A tryptophan on a β-strand, with aliphatic side chains and charged helical residues for neighbors, marks this site on a virulence factor domain-containing protein from Alphaproteobacteria. The binder is a nanobody. All structures and changes in binding here come from prediction, not measurement.

Target sequence: MAQKIIVYWRDIPAQILVKQGRKSARRELPAMFMEAIDACAMRIGAKDSDAYMAEWRRTDPVSVTDDLETEADAALTDLVSAYPKERLKTLLANGGSEHD

Starting nanobody: QVQLQESGGGLVQPGSSLRLSCAASGFNFSALAMHWVRQAPGKGPEWVSIILPDGSSTNYATSVKGRFSISRDNPSKTLYLQMNSLRPEDSAVYYCARLIPVLTLGLKFVYSIAYRGQGTQVTVSS

Backbone model:
């Protein structure tokens, strides 16, 4: 079994890691996600790289099949579908959080 | 495709100033934080500075704070590094870069270079 981990900045997803020992598959979400993250950093007045870096988090690992590339692609498709532009606009308006 | 092109390096004496430029294309430059990274011979990459998308916030490595100044011109998609009071230990190849955190297989975050150019050589010697 492999492990899937999703990387977020606050509540905005950015990266997918699927790993099994030393093997891994990685995906980055489309560019608009990183653009939203940096826009949130501007709006909340983050003044240095330490404040920006402190908001990065990861999920607990979830067991998935050991077809790492297929699992990473499926996770990417699912995440892009779950975060249409309207959801990203709401997150941006709330400083990157689902609730505030 | 992402392209970053650094320029402005050279051979200078200690105490001199240089201004590095970086022309960006192939991505939404004005929407993203940008970085300078340098690499001396036989050393790993060293982070130098960050600037947020609108230029409103900057930060620097302790070794260059007070001497280096990062800036950007979003209409021309250009990133700058003003280097004053240069020292021999500033000698390195300087890269315009986009750094992002990456989760290691040990589940620790580290900075990784998502994009960089070919670099421009800065050599400070008498």
């Amino acid at each position: 079994m492999a492990q899937k981990i999703i990387v977020y900045w606050r509540d905005i997803p950015a990266q997918i890691l699927v790993k099994q020992g030393r093997k891994s598959a990685r995906r980055e979400l489309p560019a608009m996600f990183m653009e939203a993250i940096d826009a949130c950093a501007m709006r909340i007045g983050a003044k240095d790289s330490d404040a920006y870096m402190a908001e990065w988090r990861r999920t607990d690992p979830v067991s998935v099949t050991d077809d790492l590339e297929t699992e990473a692609d499926a996770a990417l498709t699912d995440l892009v579908s779950a975060y249409p532009k309207e959801r990203l606009k709401t997150l941006l308006a709330n400083g990157g959080s689902e609730h505030d | 495709q992402v392209q970053l092109q650094e320029s402005g390096g050279g051979l200078v004496q200690p105490g001199s100033s240089l201004r590095l430029s970086c022309a960006a294309s192939g991505f939404n430059f004005s929407a993203l934080a940008m970085h300078w990274v340098r690499q001396a011979p036989g050393k790993g990459p060293e982070w130098v500075s960050i600037i947020l998308p609108d230029g409103s916030s900057t930060n620097y490595a302790t070794s260059v704070k007070g001497r280096f100044s990062i800036s950007r011109d979003n209409p021309s998609k250009t990133l700058y590094l003003q280097m004053n009071s240069l020292r021999p230990e500033d000698s390195a190849v300087y890269y315009c870069a986009r750094l992002i955190p990456v989760l290691t297989l040990g589940l620790k975050f580290v900075y990784s270079i998502a994009y960089r150019g070919q670099g421009t050589q800065v050599t400070v010697s008498s």

Numbering runs sequentially along each chain, not by an antibody scheme. At the start, CDR1 meets the target helix around Glu35, CDR2 lies near target Met42 and Lys47, and CDR3 crosses the strands bearing target Ile5, Val7 and Trp56. Every swap is made in the nanobody, on the current lead, meaning the best design so far.

Problem: How does the starting design fare with aspartate in place of Thr104 and tryptophan in place of Tyr111, both in CDR3?

Solution: The mutant ranks better and becomes the current lead. Tyr111 touched target Met53, while the larger indole also reaches Ser49 and Tyr52. Position 104 only grazes the target either way, so tryptophan is the likelier contributor, though neither swap is tested alone.

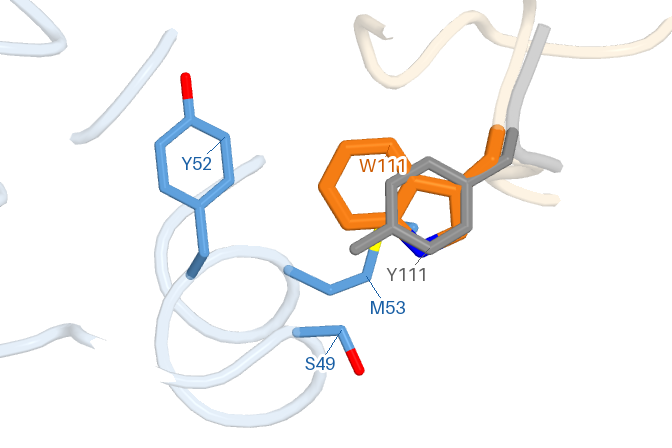
Tryptophan (orange) in place of Tyr111 (gray), with target Ser49, Tyr52 and Met53 (blue). The close-ups each come from a single predicted structure, whose polar contacts are dashed; the text goes by what most predictions agree on, which may be fewer bonds.

Problem: What follows from valine in place of Leu107 in CDR3?

Solution: The modelled interface deteriorates sharply. Leucine rests against target Ile5, Lys19 and Arg58, whereas valine, probably too short, holds no lasting contact. Nearby, binder Leu103 loses its backbone hydrogen bond to target Arg26.

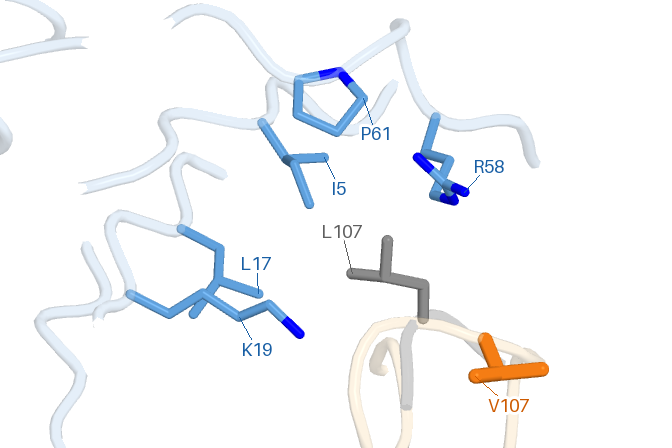
Valine in place of Leu107, with target Ile5, Leu17, Lys19 and Arg58.

Problem: In CDR2, what is the effect of leucine in place of Asp54?

Solution: This mutant ranks worse. Either side chain touches target Met42, but binder Pro53 now loses its contact with that methionine. A greasier residue apparently offers too little to compensate.

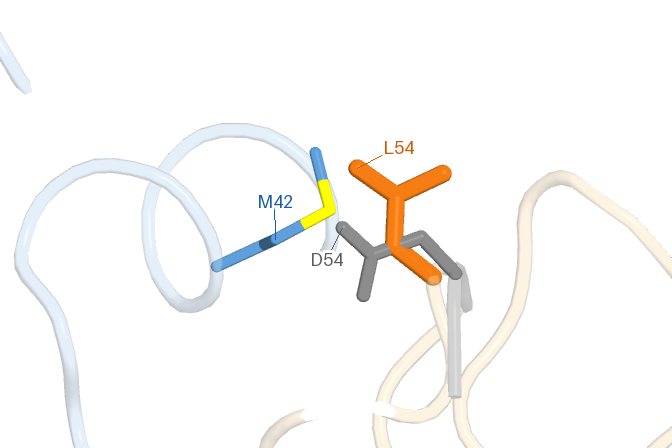
Leucine in place of Asp54, beside target Met42.

Problem: How does isoleucine in place of Leu107 compare?

Solution: It is predicted to bind far worse. Although the same size as leucine, isoleucine keeps none of its steady contacts, and binder Leu103 again loses target Leu17 and Arg26. Branching next to the backbone seems a poor fit here.

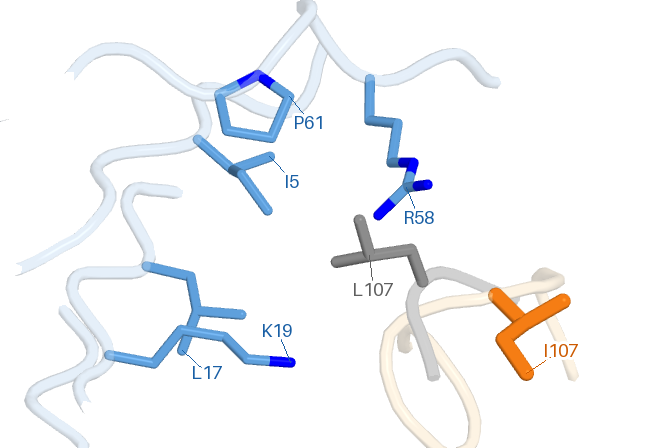
Isoleucine in place of Leu107, with target Ile5, Leu17, Lys19 and Arg58.

Problem: What happens with phenylalanine in place of Asn59 in CDR2 and threonine in place of Arg98 in CDR3?

Solution: The calculation strongly disfavors the pair. The ring spreads along target Ala46 to Ser49, where asparagine met only Asp48, but threonine gives up the salt bridge to target Asp38. Either swap could be responsible.

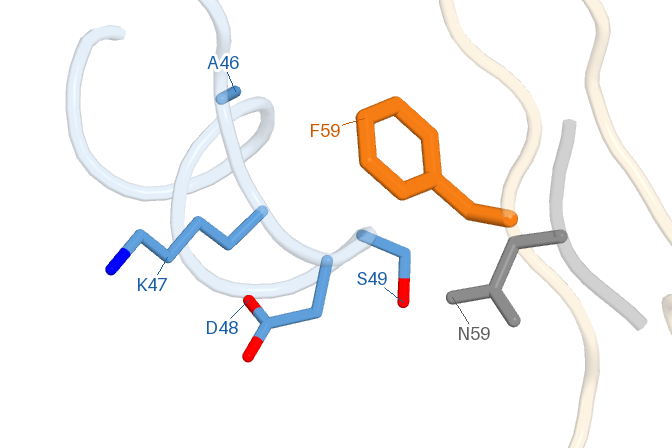
Phenylalanine in place of Asn59, with target Ala46, Lys47, Asp48 and Ser49.

Problem: How does CDR3 respond to alanine in place of Pro101 and glycine in place of Leu105?

Solution: The mutant ranks far worse, and its pose shifts. Alanine keeps the backbone hydrogen bond to target Gln15 and the contact with Trp56 but loses Tyr52 and Met53. Glycine abandons target Lys19 and Arg22. Together they probably loosen the loop as well as removing nonpolar surface.

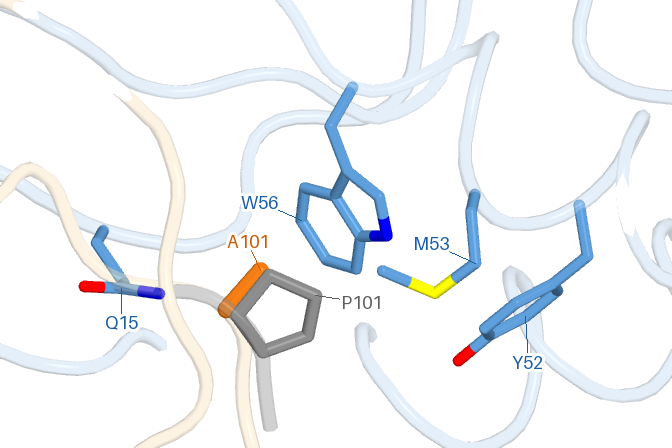
Alanine in place of Pro101, with target Gln15, Tyr52, Met53 and Trp56.

Problem: What about aspartate in place of Pro53 in CDR2, together with tyrosine in place of Pro101?

Solution: Predicted binding is much worse. Position 53 still meets target Met42, but tyrosine loses target Tyr52 and Met53, and binder Trp111 parts from target Ser49 and Tyr52. The new ring may crowd that patch, although the swaps cannot be separated.

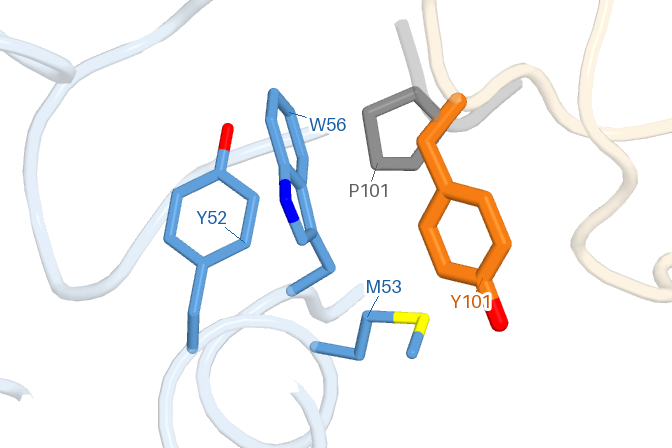
Tyrosine in place of Pro101, with target Tyr52, Met53 and Trp56.

Problem: Where does glycine in place of Leu107 rank?

Solution: It ranks far below the current lead. With no side chain, it merely brushes target Arg58 and loses Ile5 and Lys19. Other contacts hold, suggesting that leucine's own packing matters.

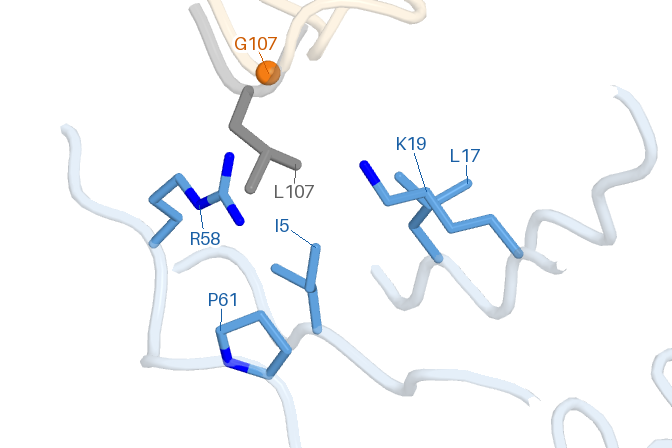
Glycine in place of Leu107, with target Ile5, Leu17, Lys19 and Arg58.

Problem: What does aspartate in place of Ser57 do in CDR2?

Solution: The modelled interface improves, and the swap is carried forward. Both residues lie against target Lys47, so the gain plausibly comes from setting a negative charge beside a positive one.

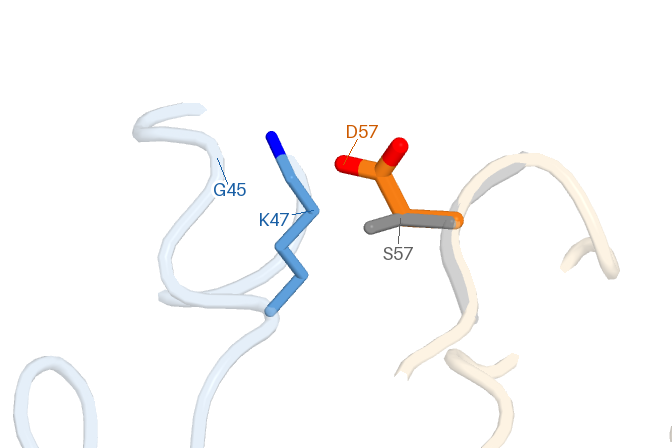
Aspartate in place of Ser57, near target Gly45 and Lys47.

Problem: How do proline in place of Val102 and phenylalanine in place of Leu107 fare in CDR3?

Solution: They rank far worse, and the mutant cannot be placed reliably on the target. Val102 only skimmed target Gln15 and Arg26, while Leu107 was well packed. Backbone restriction or ring bulk could be at fault, but there are no trustworthy new contacts to consult.

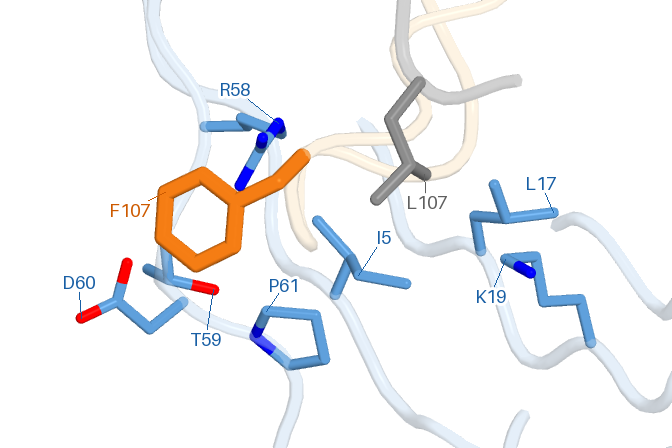
Phenylalanine in place of Leu107, overlaid on the earlier design's pose, with target Ile5, Leu17, Lys19 and Arg58.

Problem: What comes of tyrosine in place of Ile100 and glutamine in place of Pro101, adjacent in CDR3?

Solution: The calculation heavily disfavors this mutant. Where isoleucine made only glancing contact, tyrosine meets target Gln15 and hydrogen-bonds to Glu28. Glutamine loses target Tyr52, and its polar amide may suit that nonpolar patch poorly, but the contacts do not readily explain so large a drop.

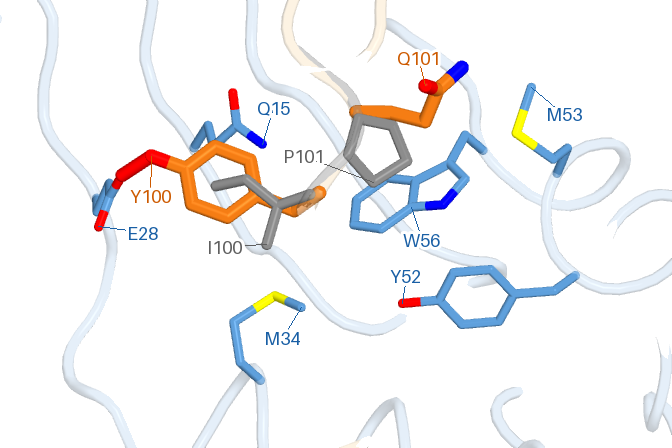
Tyrosine in place of Ile100 and glutamine in place of Pro101, with target Gln15, Glu28, Tyr52, Met53 and Trp56.

Problem: Farther along CDR3, what is the result of valine in place of Phe109?

Solution: The mutant is predicted to bind far worse, and its placement is uncertain. Phenylalanine spans target Val7, Met53, Trp56 and Arg57, a surface presumably too broad for valine.

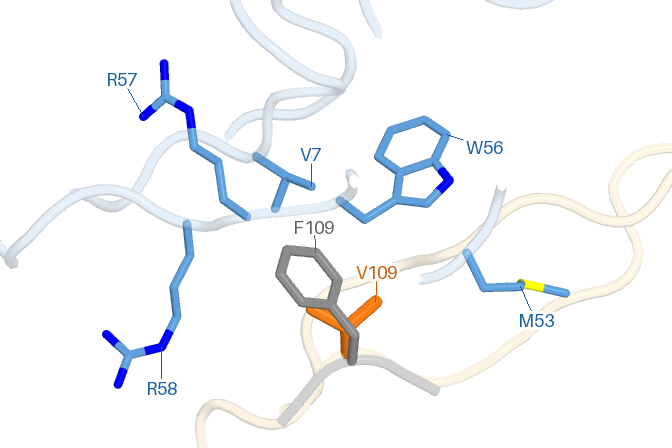
Valine in place of Phe109, with target Val7, Met53, Trp56, Arg57 and Arg58.

Problem: And what of valine in place of Pro101?

Solution: It ranks far better, giving a new current lead. Valine retains the backbone bond to target Gln15 and the packing against Met53 and Trp56, though not Tyr52. In CDR2, binder Leu52 gains target Gly45 and Ala46, while binder Asp57 trades packing against target Lys47 for a hydrogen bond to the Ala46 backbone. A compact nonpolar residue free of proline's constraint may let both loops settle.

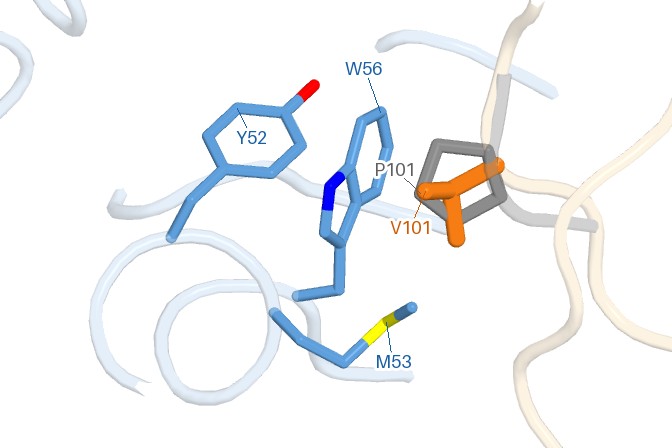
Valine in place of Pro101, with target Tyr52, Met53 and Trp56.

Problem: What happens with lysine in place of Leu32 in CDR1 and asparagine in place of Arg98?

Solution: The modelled interface deteriorates greatly. Leucine's contact with target Glu35 and arginine's salt bridge to target Asp38 both vanish, as does the hydrogen bond from binder Asn28 to target Glu35. Neither replacement steadily engages this acidic helix, and their shares of the loss are unknown.

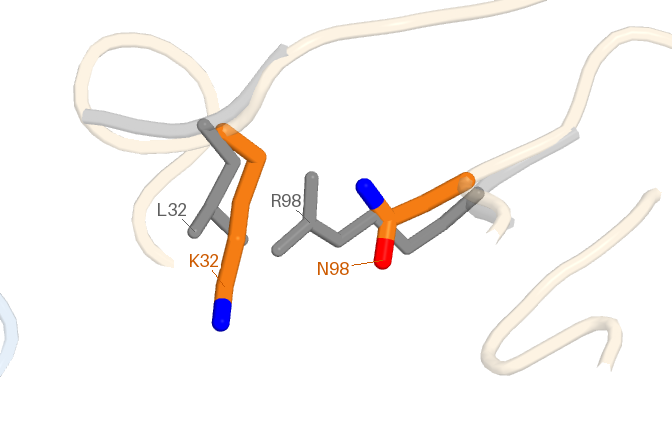
Lysine in place of Leu32 and asparagine in place of Arg98, with the old binder overlaid on the new pose.

Problem: How does a mutant with isoleucine in place of Asp54 and aspartate in place of Leu107 compare?

Solution: It ranks far worse. Isoleucine still touches target Met42, though binder Leu52 and Pro53 lose contacts. Aspartate forms a salt bridge with target Arg58 but gives up leucine's packing, probably a poor trade, though either swap may contribute.

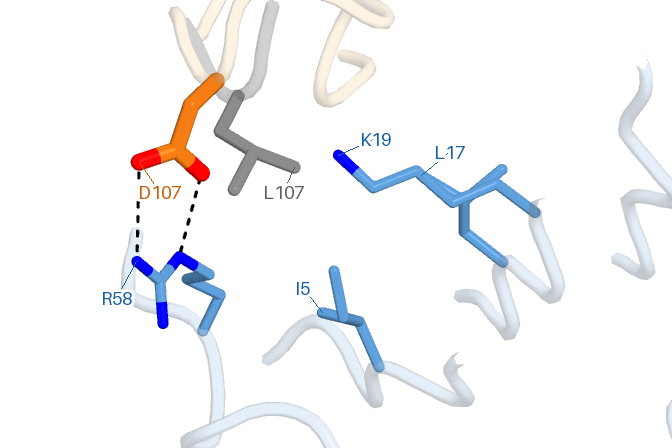
Aspartate in place of Leu107, with target Ile5, Leu17, Lys19 and Arg58.

Problem: In CDR1, what does phenylalanine in place of Ala33 bring?

Solution: The calculation disfavors it. The backbone bond to target Asp38 survives, and the ring adds packing there and on Ala41. However, binder Leu52 and Asp57 lose their hold on target Ala46, suggesting that the added bulk displaces CDR2.

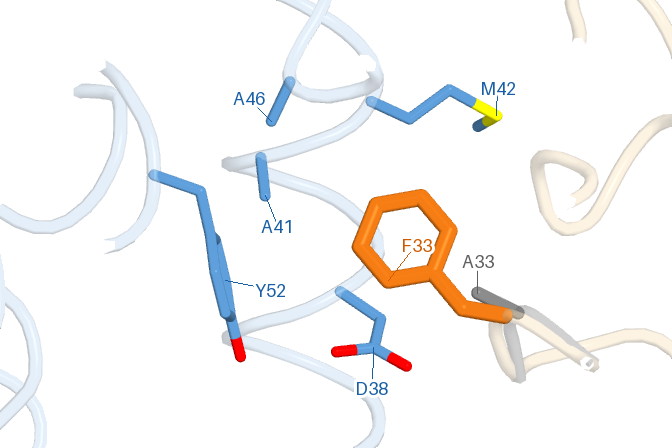
Phenylalanine in place of Ala33, with target Asp38, Ala41, Met42, Ala46 and Tyr52.

Problem: What if CDR3 carries phenylalanine in place of both Leu103 and Leu107?

Solution: Predicted binding is far worse. Phe103 keeps most of leucine's contacts but loses target Leu17, and Phe107 retains only target Lys19. Several CDR2 contacts also disappear. Two rigid rings seem to fit these strands less well than two leucines.

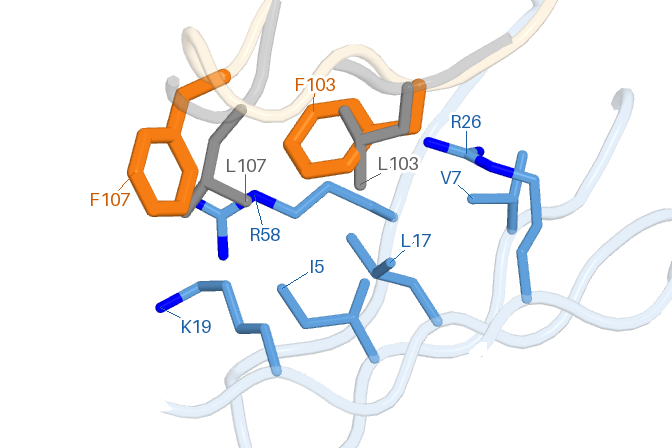
Phenylalanine in place of Leu103 and Leu107, with target Ile5, Val7, Leu17, Lys19, Arg26 and Arg58.

Problem: How does alanine in place of Asp57 fare?

Solution: The mutant ranks much worse. In the current lead, aspartate hydrogen-bonds to the backbone of target Ala46 and forms a salt bridge with Lys47. A methyl group can do neither and only grazes target Gly45, which supports a role for the carboxylate.

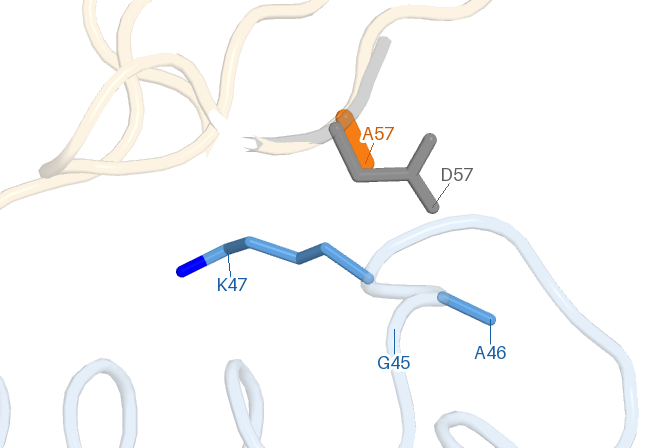
Alanine in place of Asp57, with target Gly45, Ala46 and Lys47.

Problem: What does phenylalanine in place of Asn59 do on its own?

Solution: It is strongly disfavored by the calculation. The ring touches target Ala46, Lys47 and Asp48 but cannot make the hydrogen bond that asparagine now forms with the Ala46 backbone. Binder Asp57 loses its bond there too, and binder Leu52 loses packing. This target loop appears to prefer polar partners.

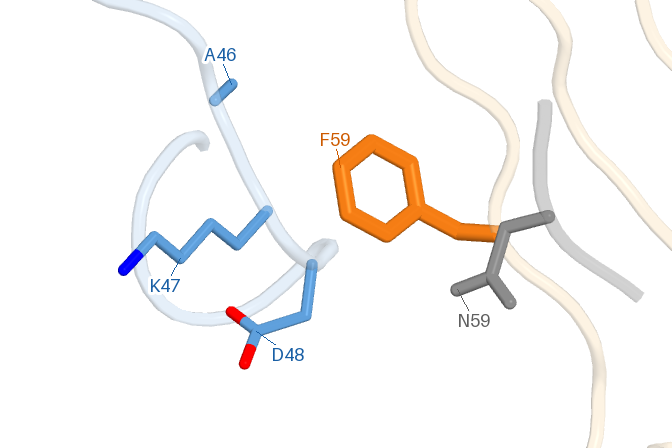
Phenylalanine in place of Asn59, with target Ala46, Lys47 and Asp48.

The best design overall ranks far better than the start and has a confidently predicted interface. It carries aspartate in place of Ser57, valine in place of Pro101, aspartate in place of Thr104 and tryptophan in place of Tyr111.

Final nanobody: QVQLQESGGGLVQPGSSLRLSCAASGFNFSALAMHWVRQAPGKGPEWVSIILPDGSDTNYATSVKGRFSISRDNPSKTLYLQMNSLRPEDSAVYYCARLIVVLDLGLKFVWSIAYRGQGTQVTVSS

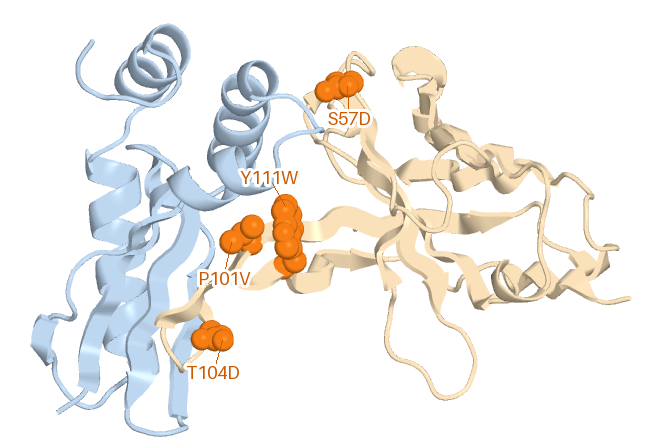
The final complex, with the target pale blue, the binder pale orange and side chains that differ from the start as orange spheres.

Against this target, the predictions favor a closely fitted nonpolar CDR3. Binder Leu103 and Leu107 cover the strands around target Ile5, and position 107 fares much worse as valine, isoleucine or glycine. Near target Met53 and Trp56, the calculation prefers compact valine at binder position 101, the phenylalanine ring at 109 and probably tryptophan at 111.

Elsewhere the predictions favor polar matches, with aspartate at binder position 57 and asparagine at 59 facing target Ala46 and Lys47. Keeping binder Leu32 against target Glu35 and binder Arg98 against target Asp38 looks prudent, though that evidence comes from paired swaps. Avoid bulky hydrophobic residues at binder positions 33, 54 and 59, where they cost neighboring contacts and are predicted to weaken binding.